Interviewer: A lysine sits on a strand of our target, close to a glutamate, so the site presents opposite charges side by side. The target is a cadherin domain-containing protein from Helicina, possibly a single domain of it, and the binder is an antibody Fv.

The target sequence is: MATPANIGVNNHKNVLTFDRTSSDLKDLKDRNFSFTIVDAGDGQSQAEFQIADNNGQVLRKNVSKPFPAGAIQKKSAKLTKDAYVVEVKKQSNITLDDYF

The starting design is: VH: DVQLQESGPSLVKPSQTLSLTCSVTGDSINEGFWSWIRKFPGNRLEYMGFVFYNGLTNYNPSLKSRISITRDTSKNQYYLDLNSVTTEDTATYYCANLQKGYWGQGTLVTVSA VL: DIVLTQSPATLSVTPGNSVSLSCRASQSVEQFLHWYQQKSHESPRLLIKYGIYRQSGIPSRFSGSGSGTDFTLSINSVETEDFGMYFCQQDLNRPVTFGGGTKLEIK

The two are predicted to dock like this:
Amino acid sequence: MATPANIGVNNHKNVLTFDRTSSDLKDLKDRNFSFTIVDAGDGQSQAEFQIADNNGQVLRKNVSKPFPAGAIQKKSAKLTKDAYVVEVKKQSNITLDDYF
Amino acid sequence: DVQLQESGPSLVKPSQTLSLTCSVTGDSINEGFWSWIRKFPGNRLEYMGFVFYNGLTNYNPSLKSRISITRDTSKNQYYLDLNSVTTEDTATYYCANLQKGYWGQGTLVTVSA
Amino acid sequence: DIVLTQSPATLSVTPGNSVSLSCRASQSVEQFLHWYQQKSHESPRLLIKYGIYRQSGIPSRFSGSGSGTDFTLSINSVETEDFGMYFCQQDLNRPVTFGGGTKLEIK
Repeated sequence: MATPANIGVNNHKNVLTFDRTSSDLKDLKDRNFSFTIVDAGDGQSQAEFQIADNNGQVLRKNVSKPFPAGAIQKKSAKLTKDAYVVEVKKQSNITLDDYF
Repeated sequence: DVQLQESGPSLVKPSQTLSLTCSVTGDSINEGFWSWIRKFPGNRLEYMGFVFYNGLTNYNPSLKSRISITRDTSKNQYYLDLNSVTTEDTATYYCANLQKGYWGQGTLVTVSA
Repeated sequence: DIVLTQSPATLSVTPGNSVSLSCRASQSVEQFLHWYQQKSHESPRLLIKYGIYRQSGIPSRFSGSGSGTDFTLSINSVETEDFGMYFCQQDLNRPVTFGGGTKLEIK
């Protein structure tokens, strides 16, 4: 059964961090993590995050609140020792904490 | 515009392998989850499995010993192989990316002697 | 496997009237329940994601509600183009599963 991931927000650096320190997550690789922007209607998008094990079973899953389409875009993602780190490009009037 | 198109045989004999191709245009299979789903007579939908852009796969346990989903990123295609088919595998087969809401038009495959 | 039970199996309605379609999950799927329409000879069309978010191009007469185990798709003032099959689908737990469908037909 999947559970929500712990999400850190750094609005100044345009970074979202997804904690991976739990024992069920710490040995996973970049390929097990997914961050995708999806359509939410009404000129809006949502961001979906997922961690799956090597058998493809979902371990953690989140979806953001809707934000204006184009207002937040994935720039890069990197797996570190303690977190999956997603760098975004955002419009200047966006506060990431409002959506994550 | 994104299009997914299934191709392959419409008739397969029992005990053979059903092989289908999904050709994707307008988007790259180098990101996201790329799935096969089938619809049986009587409107029951069954999720068969996916291949993730990096090669990770997940298969419905009901099909695990018989199913293989592979990809060829240079052709922007992904594939279904379903081994040892029976008449119970007669269905319309769809390729899909459910996260993004993409579906192919579907291809009916009949398994018959 | 998470079982999605849709009711009723068939729903007859006169155009202009409103209807509600039910989807019940055998265990919580949180907000990860999605609604599709499938008309004859067409592929499924995504209507609602995450229980409540109407997708681009979907008429405002469609709305979704619920979370956890009980979800409802509402169609306000049904139009003739709305007749067909409706499916719910969850992707919180693998394997992904679909409901058995509700057939919406003209009364």

How do we read the residue names?

Designer: H: and L: mark the binder's heavy and light chains. Target residues, like that lysine, K61, and glutamate, E48, have no prefix. Numbering is sequential along each chain and follows no antibody scheme. Every structure and outcome here is computed, and none is measured.

Interviewer: Assume we start with H:F52->N, in CDR-H2. Is binding predicted to drop?

Designer: No, it's predicted to rise. The phenylalanine rests against S34, while the asparagine only grazes R31. Nearby, H:Y53 gains a hydrogen bond to the F33 backbone and H:L56 settles against G56, so removing the ring may let the loop sit better. This becomes the working design.

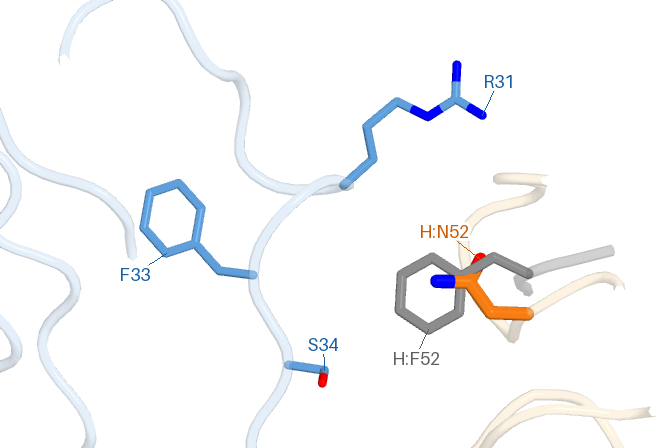
H:F52->N, with the old side chain in gray, the new one in orange, and target residues R31, F33 and S34 in blue. In every panel, a dashed line is a polar contact in that particular model; the text follows the consensus of the predictions, so the two can differ.

Interviewer: Could H:T57->I, in the same loop, cost the binder some grip?

Designer: No, the predicted grip tightens. Both side chains merely brush N55 and G56, and isoleucine also skims N54. Elsewhere, L:L92 meets K61 and L:R94 gains a backbone hydrogen bond with Q57, while H:Y53 loses its new bond. The local contacts offer no clear reason, but the swap stays.

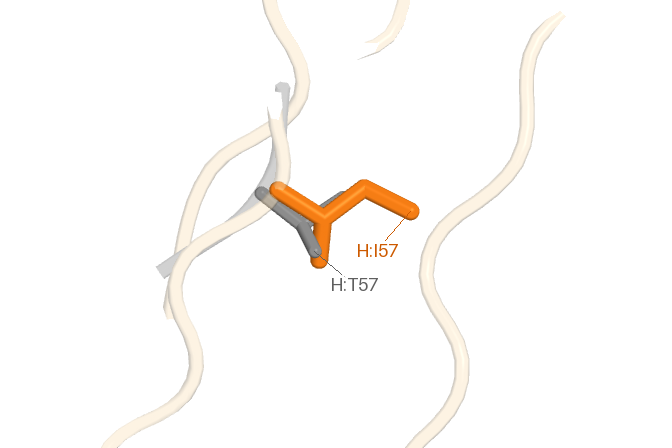
H:T57->I, with no target residue near enough to draw.

Interviewer: How would H:Q99->D, in CDR-H3, change the interaction?

Designer: It's expected to weaken it. Glutamine hydrogen-bonds to T36 and E48 and lies against T36 and V38. The shorter aspartate gives that up and puts a negative charge near E48, which probably repels it. Glutamine remains.

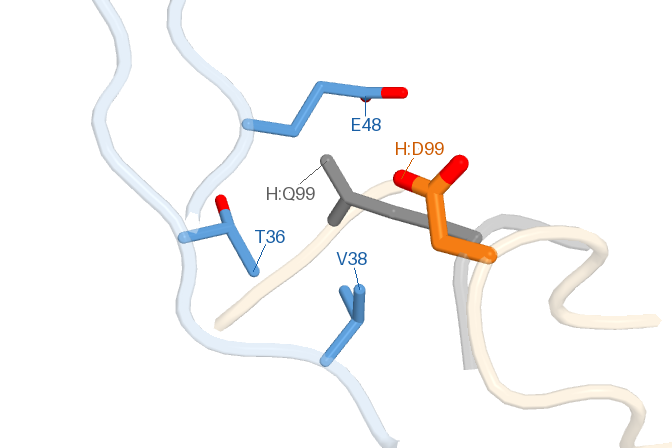
H:Q99->D, with target residues T36, V38 and E48.

Interviewer: Suppose the next step is H:N54->S, in CDR-H2. Does predicted binding fall?

Designer: Yes, it's predicted to fall. Either residue leans on R31, and H:Y53 even recovers its bond to the F33 backbone, so the contacts don't explain the loss. The working design keeps asparagine.

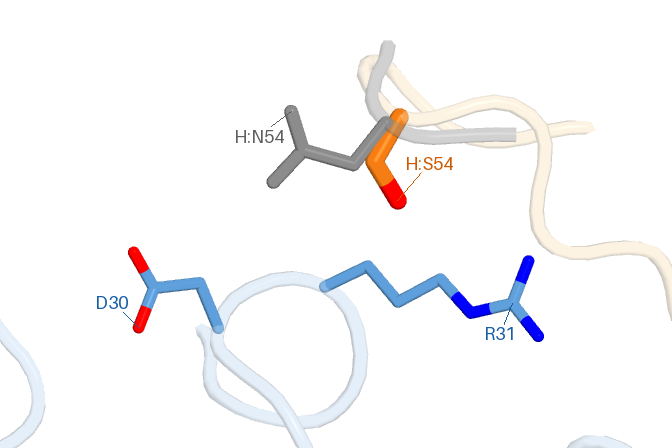
H:N54->S, with target residues D30 and R31.

Interviewer: Could H:K100->P, in CDR-H3, loosen the binder's hold?

Designer: Yes, the modelled hold loosens. Lysine only just reaches T36, and proline makes no consistent contact. With so little contact lost, the cost may come from proline restricting the backbone beside H:Q99. The swap is dropped.

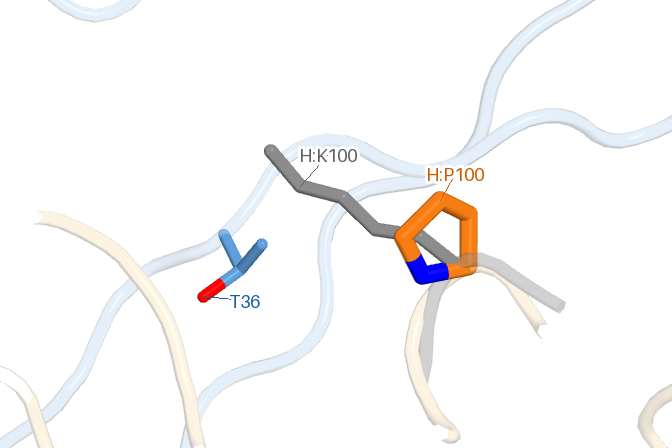
H:K100->P, with target residue T36.

Interviewer: What would H:L56->S, in CDR-H2, do to the interaction?

Designer: It's predicted to weaken it. Leucine fits against the target's N54 and G56, whereas serine hydrogen-bonds to R31. Neighbouring residues gain bonds to the R31 and F33 backbones, but H:N58 loses its bond to N55, and L:R94 those to Q50 and Q57. Leucine's bulk seems to steady the binder against that target loop, and it stays.

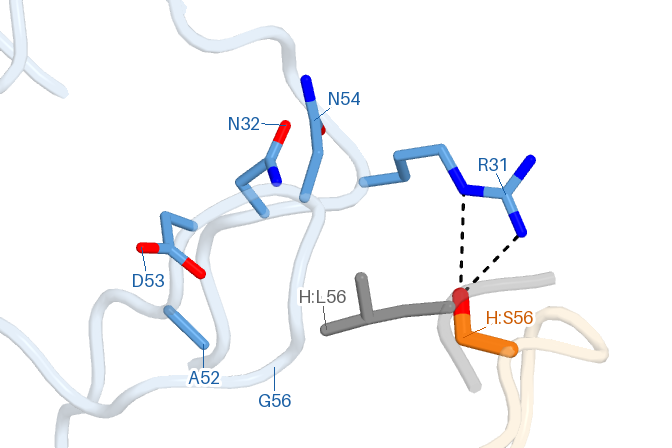
H:L56->S, with target residues including R31, N54 and G56.

Interviewer: Assume H:N52->Y goes in. Is binding predicted to drop?

Designer: Yes, the prediction is a drop. In place of asparagine's light touch on R31, tyrosine hydrogen-bonds to S34, and H:N54 gains a bond to the R31 backbone. Still, both aromatic residues trail asparagine here, which suggests that a large ring fits poorly even with an added bond. Asparagine is retained.

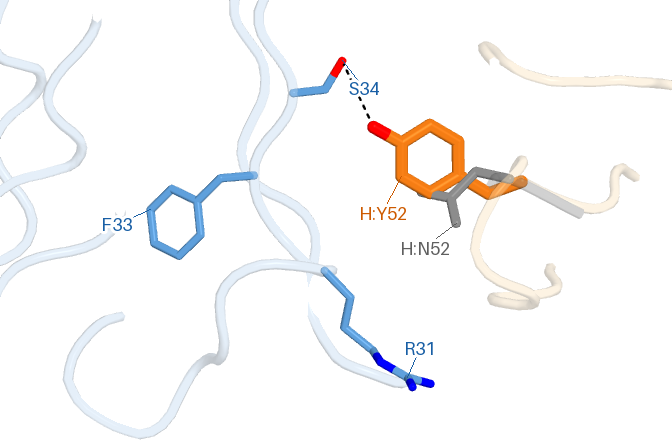
H:N52->Y, with target residues R31, F33 and S34.

Interviewer: Could L:N93->L, in CDR-L3, cost some grip?

Designer: No, the predicted grip stays about as before. Asparagine skims M1 and Q57, while leucine rests on M1. Chain ends are often mobile, so a hydrophobic contact there may be worth little. The working design is unchanged.

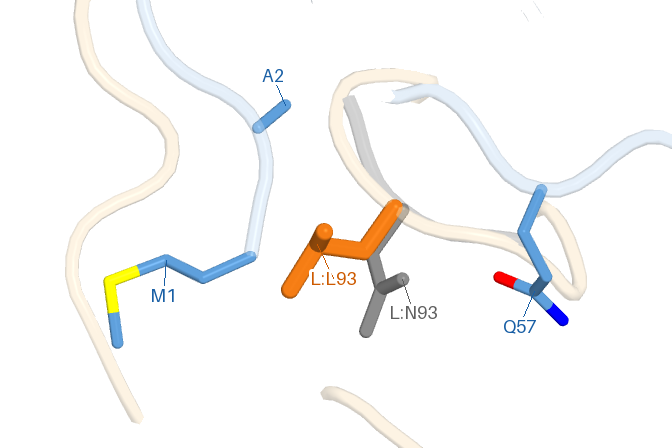
L:N93->L, with target residues M1, A2 and Q57.

Interviewer: How would L:D91->W, also in CDR-L3, affect the interaction?

Designer: It's predicted to weaken it greatly. Aspartate forms a salt bridge with K61, despite lying near the like-charged E48. Tryptophan keeps the backbone hydrogen bond to K61 but cannot pair with its charge. L:L92 also comes off K61, and L:R94 loses its bond to Q50. Lost charge and added bulk probably both contribute, and aspartate stays.

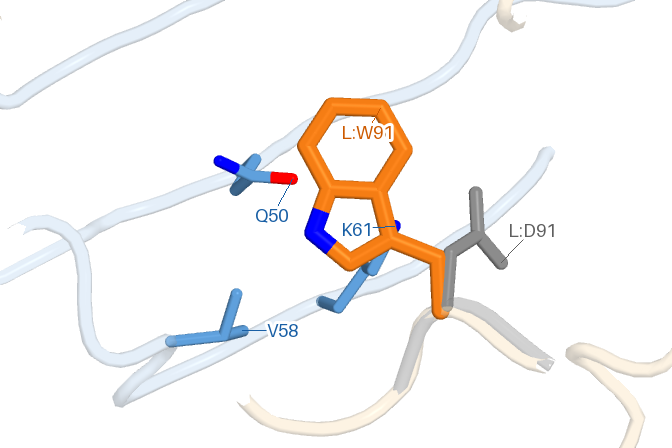
L:D91->W, with target residues Q50, V58 and K61.

Interviewer: Take L:Y50->K, in CDR-L2. Is binding expected to drop?

Designer: Yes, it's predicted to drop sharply. Tyrosine lies against Q46 and V63 and hydrogen-bonds to E48. Lysine could in principle pair with E48, but this variant has no reliably predicted binding arrangement, so its contacts are unknown. Losing the ring's broad surface is one possible cause. Tyrosine is kept.

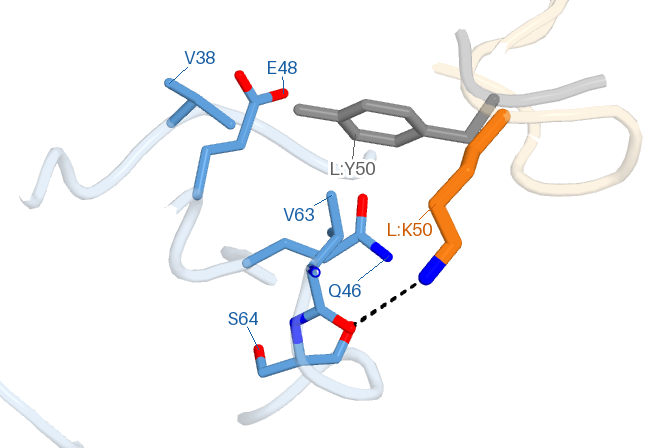
L:Y50->K, with target residues including Q46, E48 and V63.

Interviewer: Could L:R94->Y, in CDR-L3, cost the binder some of its hold?

Designer: No, the computed hold tightens. Arginine's hydrogen bonds to Q50 and the G56 backbone disappear, but tyrosine keeps the backbone bond with Q57 and still nestles against Q57 and V58. H:N52 also gains a bond to the R31 backbone. A rigid ring may suit this patch better than a flexible, charged chain. The swap joins the working design.

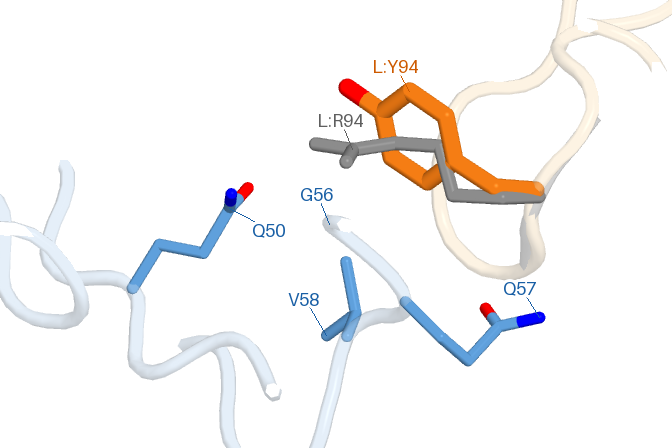
L:R94->Y, with target residues Q50, G56, Q57 and V58.

Interviewer: How would L:R54->Y, in CDR-L2, change things?

Designer: It's predicted to weaken the interaction. In the working design, arginine only brushes A40, G41 and D42. Tyrosine presses against D42 and hydrogen-bonds to it, but H:Q99 loses its bond to T36. That loss, or the missing positive charge near D42, may outweigh the new contact. Arginine stays.

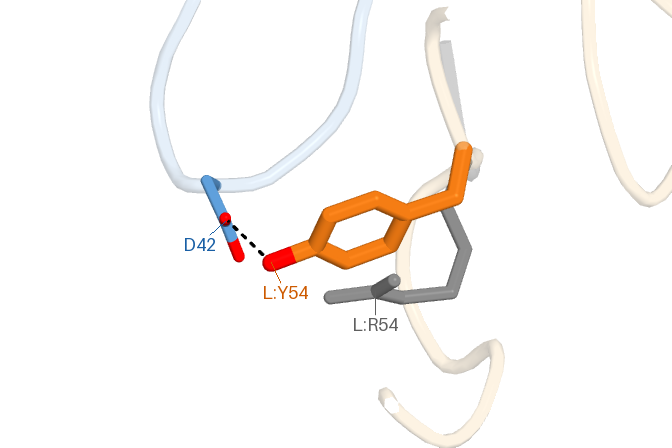
L:R54->Y, with target residue D42.

Interviewer: Assume L:R54->M instead. Is binding predicted to decline?

Designer: Yes, it's predicted to decline. Methionine grazes only A40 and G41. H:G55 gains a backbone bond with R31, but the bonds from H:N52 to R31 and H:Q99 to T36 go, as does the backbone bond from L:S56 to D39. Both neutral replacements fare worse, consistent with a useful attraction between arginine and this acidic loop. The swap is set aside.

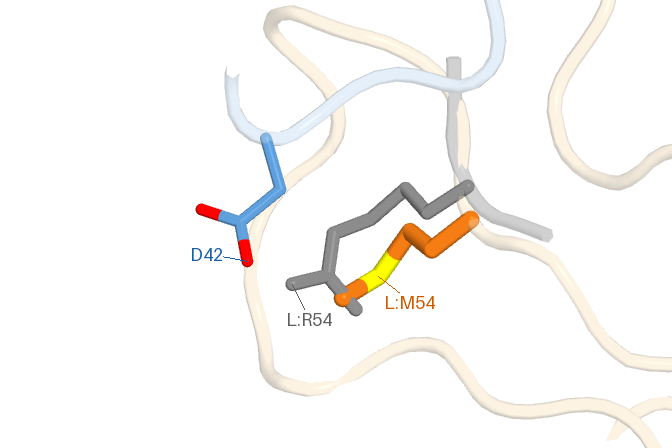
L:R54->M, with target residue D42.

Interviewer: Might H:Y53->F, in CDR-H2, loosen the grip?

Designer: No, the expected grip is much the same. Both rings lightly touch F33 and S34, and removing the hydroxyl loses only a faint contact with Y84. The hydroxyl appears dispensable, though the working design keeps tyrosine.

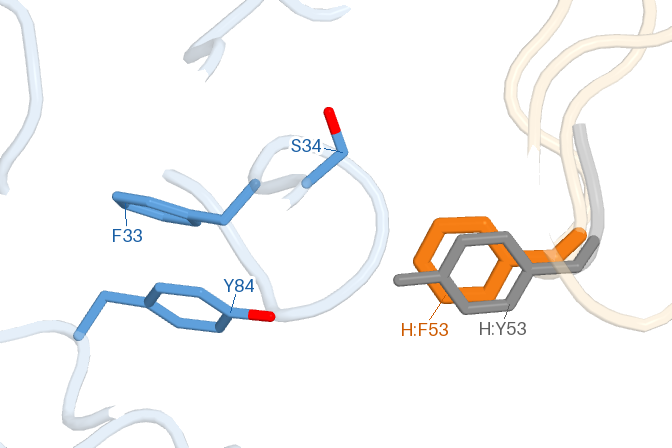
H:Y53->F, with target residues F33, S34 and Y84.

Interviewer: How would L:F32->D, in CDR-L1, alter the interaction?

Designer: It's predicted to weaken it severely. Phenylalanine spreads across K61, N62 and V63. Aspartate retains only K61, now with a salt bridge, and L:K49 gains a salt bridge to E48. Meanwhile L:Q31 leaves V63 and H:Q99 loses its bond to T36. The new charge pairs apparently cannot replace the ring's coverage of this strand, so phenylalanine remains.

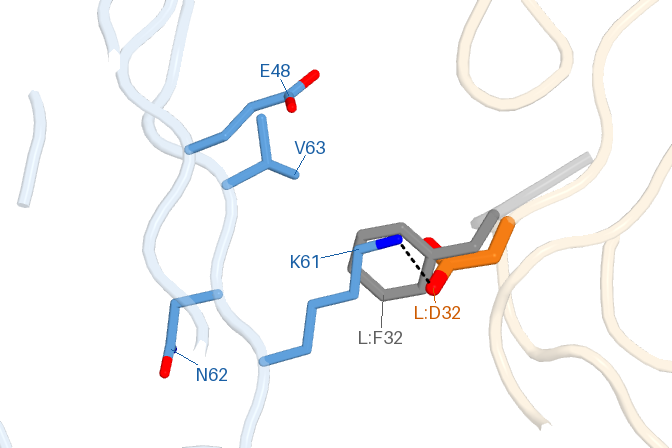
L:F32->D, with target residues E48, K61, N62 and V63.

Interviewer: Suppose this step brings H:Q99->K. Is binding predicted to drop?

Designer: No, it's predicted to stay about level. Glutamine's hydrogen bonds to T36 and E48 give way to a salt bridge with E48 and a hydrogen bond to Q50. H:K100 also bonds to the I37 backbone, and L:K49 meets V38. Losing T36 and placing a positive charge near K61 may cancel those gains. Glutamine stays.

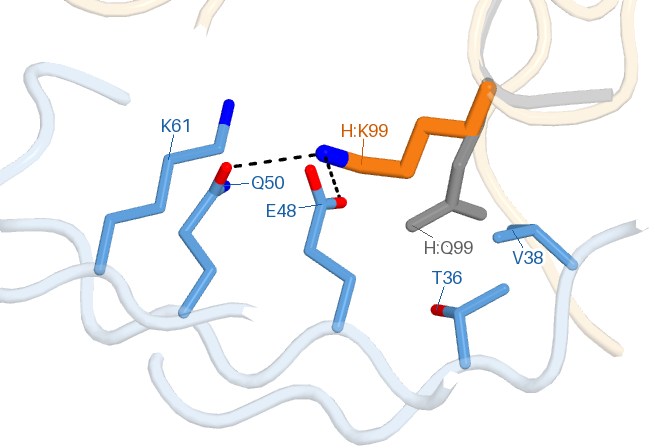
H:Q99->K, with target residues including T36, E48, Q50 and K61.

Interviewer: Could H:I57->T, restoring the original residue, cost some grip?

Designer: No, the predicted grip hardly changes. Both residues skim N54, N55 and G56, and threonine also brushes R31. Isoleucine's earlier advantage doesn't show in this background, and the contacts don't say why. It remains in the working design.

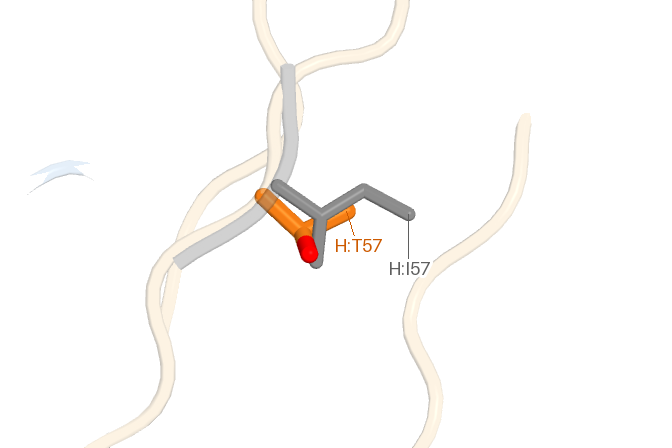
H:I57->T, with no target residue close enough to show.

Interviewer: Which design comes out best overall?

Designer: The one carrying H:F52->N, H:T57->I and L:R94->Y. It's predicted to bind far better than the start, and its interface is modelled with confidence.

Its sequence is: VH: DVQLQESGPSLVKPSQTLSLTCSVTGDSINEGFWSWIRKFPGNRLEYMGFVNYNGLINYNPSLKSRISITRDTSKNQYYLDLNSVTTEDTATYYCANLQKGYWGQGTLVTVSA VL: DIVLTQSPATLSVTPGNSVSLSCRASQSVEQFLHWYQQKSHESPRLLIKYGIYRQSGIPSRFSGSGSGTDFTLSINSVETEDFGMYFCQQDLNYPVTFGGGTKLEIK

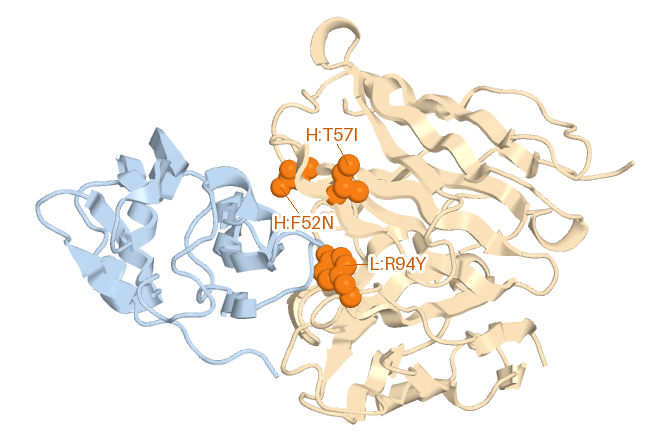
The whole final complex, with the target in pale blue, the binder in pale orange, and side chains that differ from the start as orange spheres.

Interviewer: So what does this target want from a binder?

Designer: The predictions favor aromatic rings at L:F32 and L:Y50, covering the strands around V63, and a small acidic residue at L:D91 to pair with K61. The swaps at these positions bring the largest predicted losses. Facing E48, H:99 does well with a long hydrogen-bond donor, glutamine or lysine, and worse with aspartate.

Around that core, they favor tyrosine at L:94 against Q57 and V58, leucine at H:56 against N54 and G56, asparagine at H:52 and H:54, and arginine at L:54 near D42. L:93 and H:53 tolerate the swaps tried, and the preference at H:57 is uncertain.

They argue against a large ring at H:52, proline at H:100, and giving up a well-fitted hydrophobic surface just to add a hydrogen bond or salt bridge.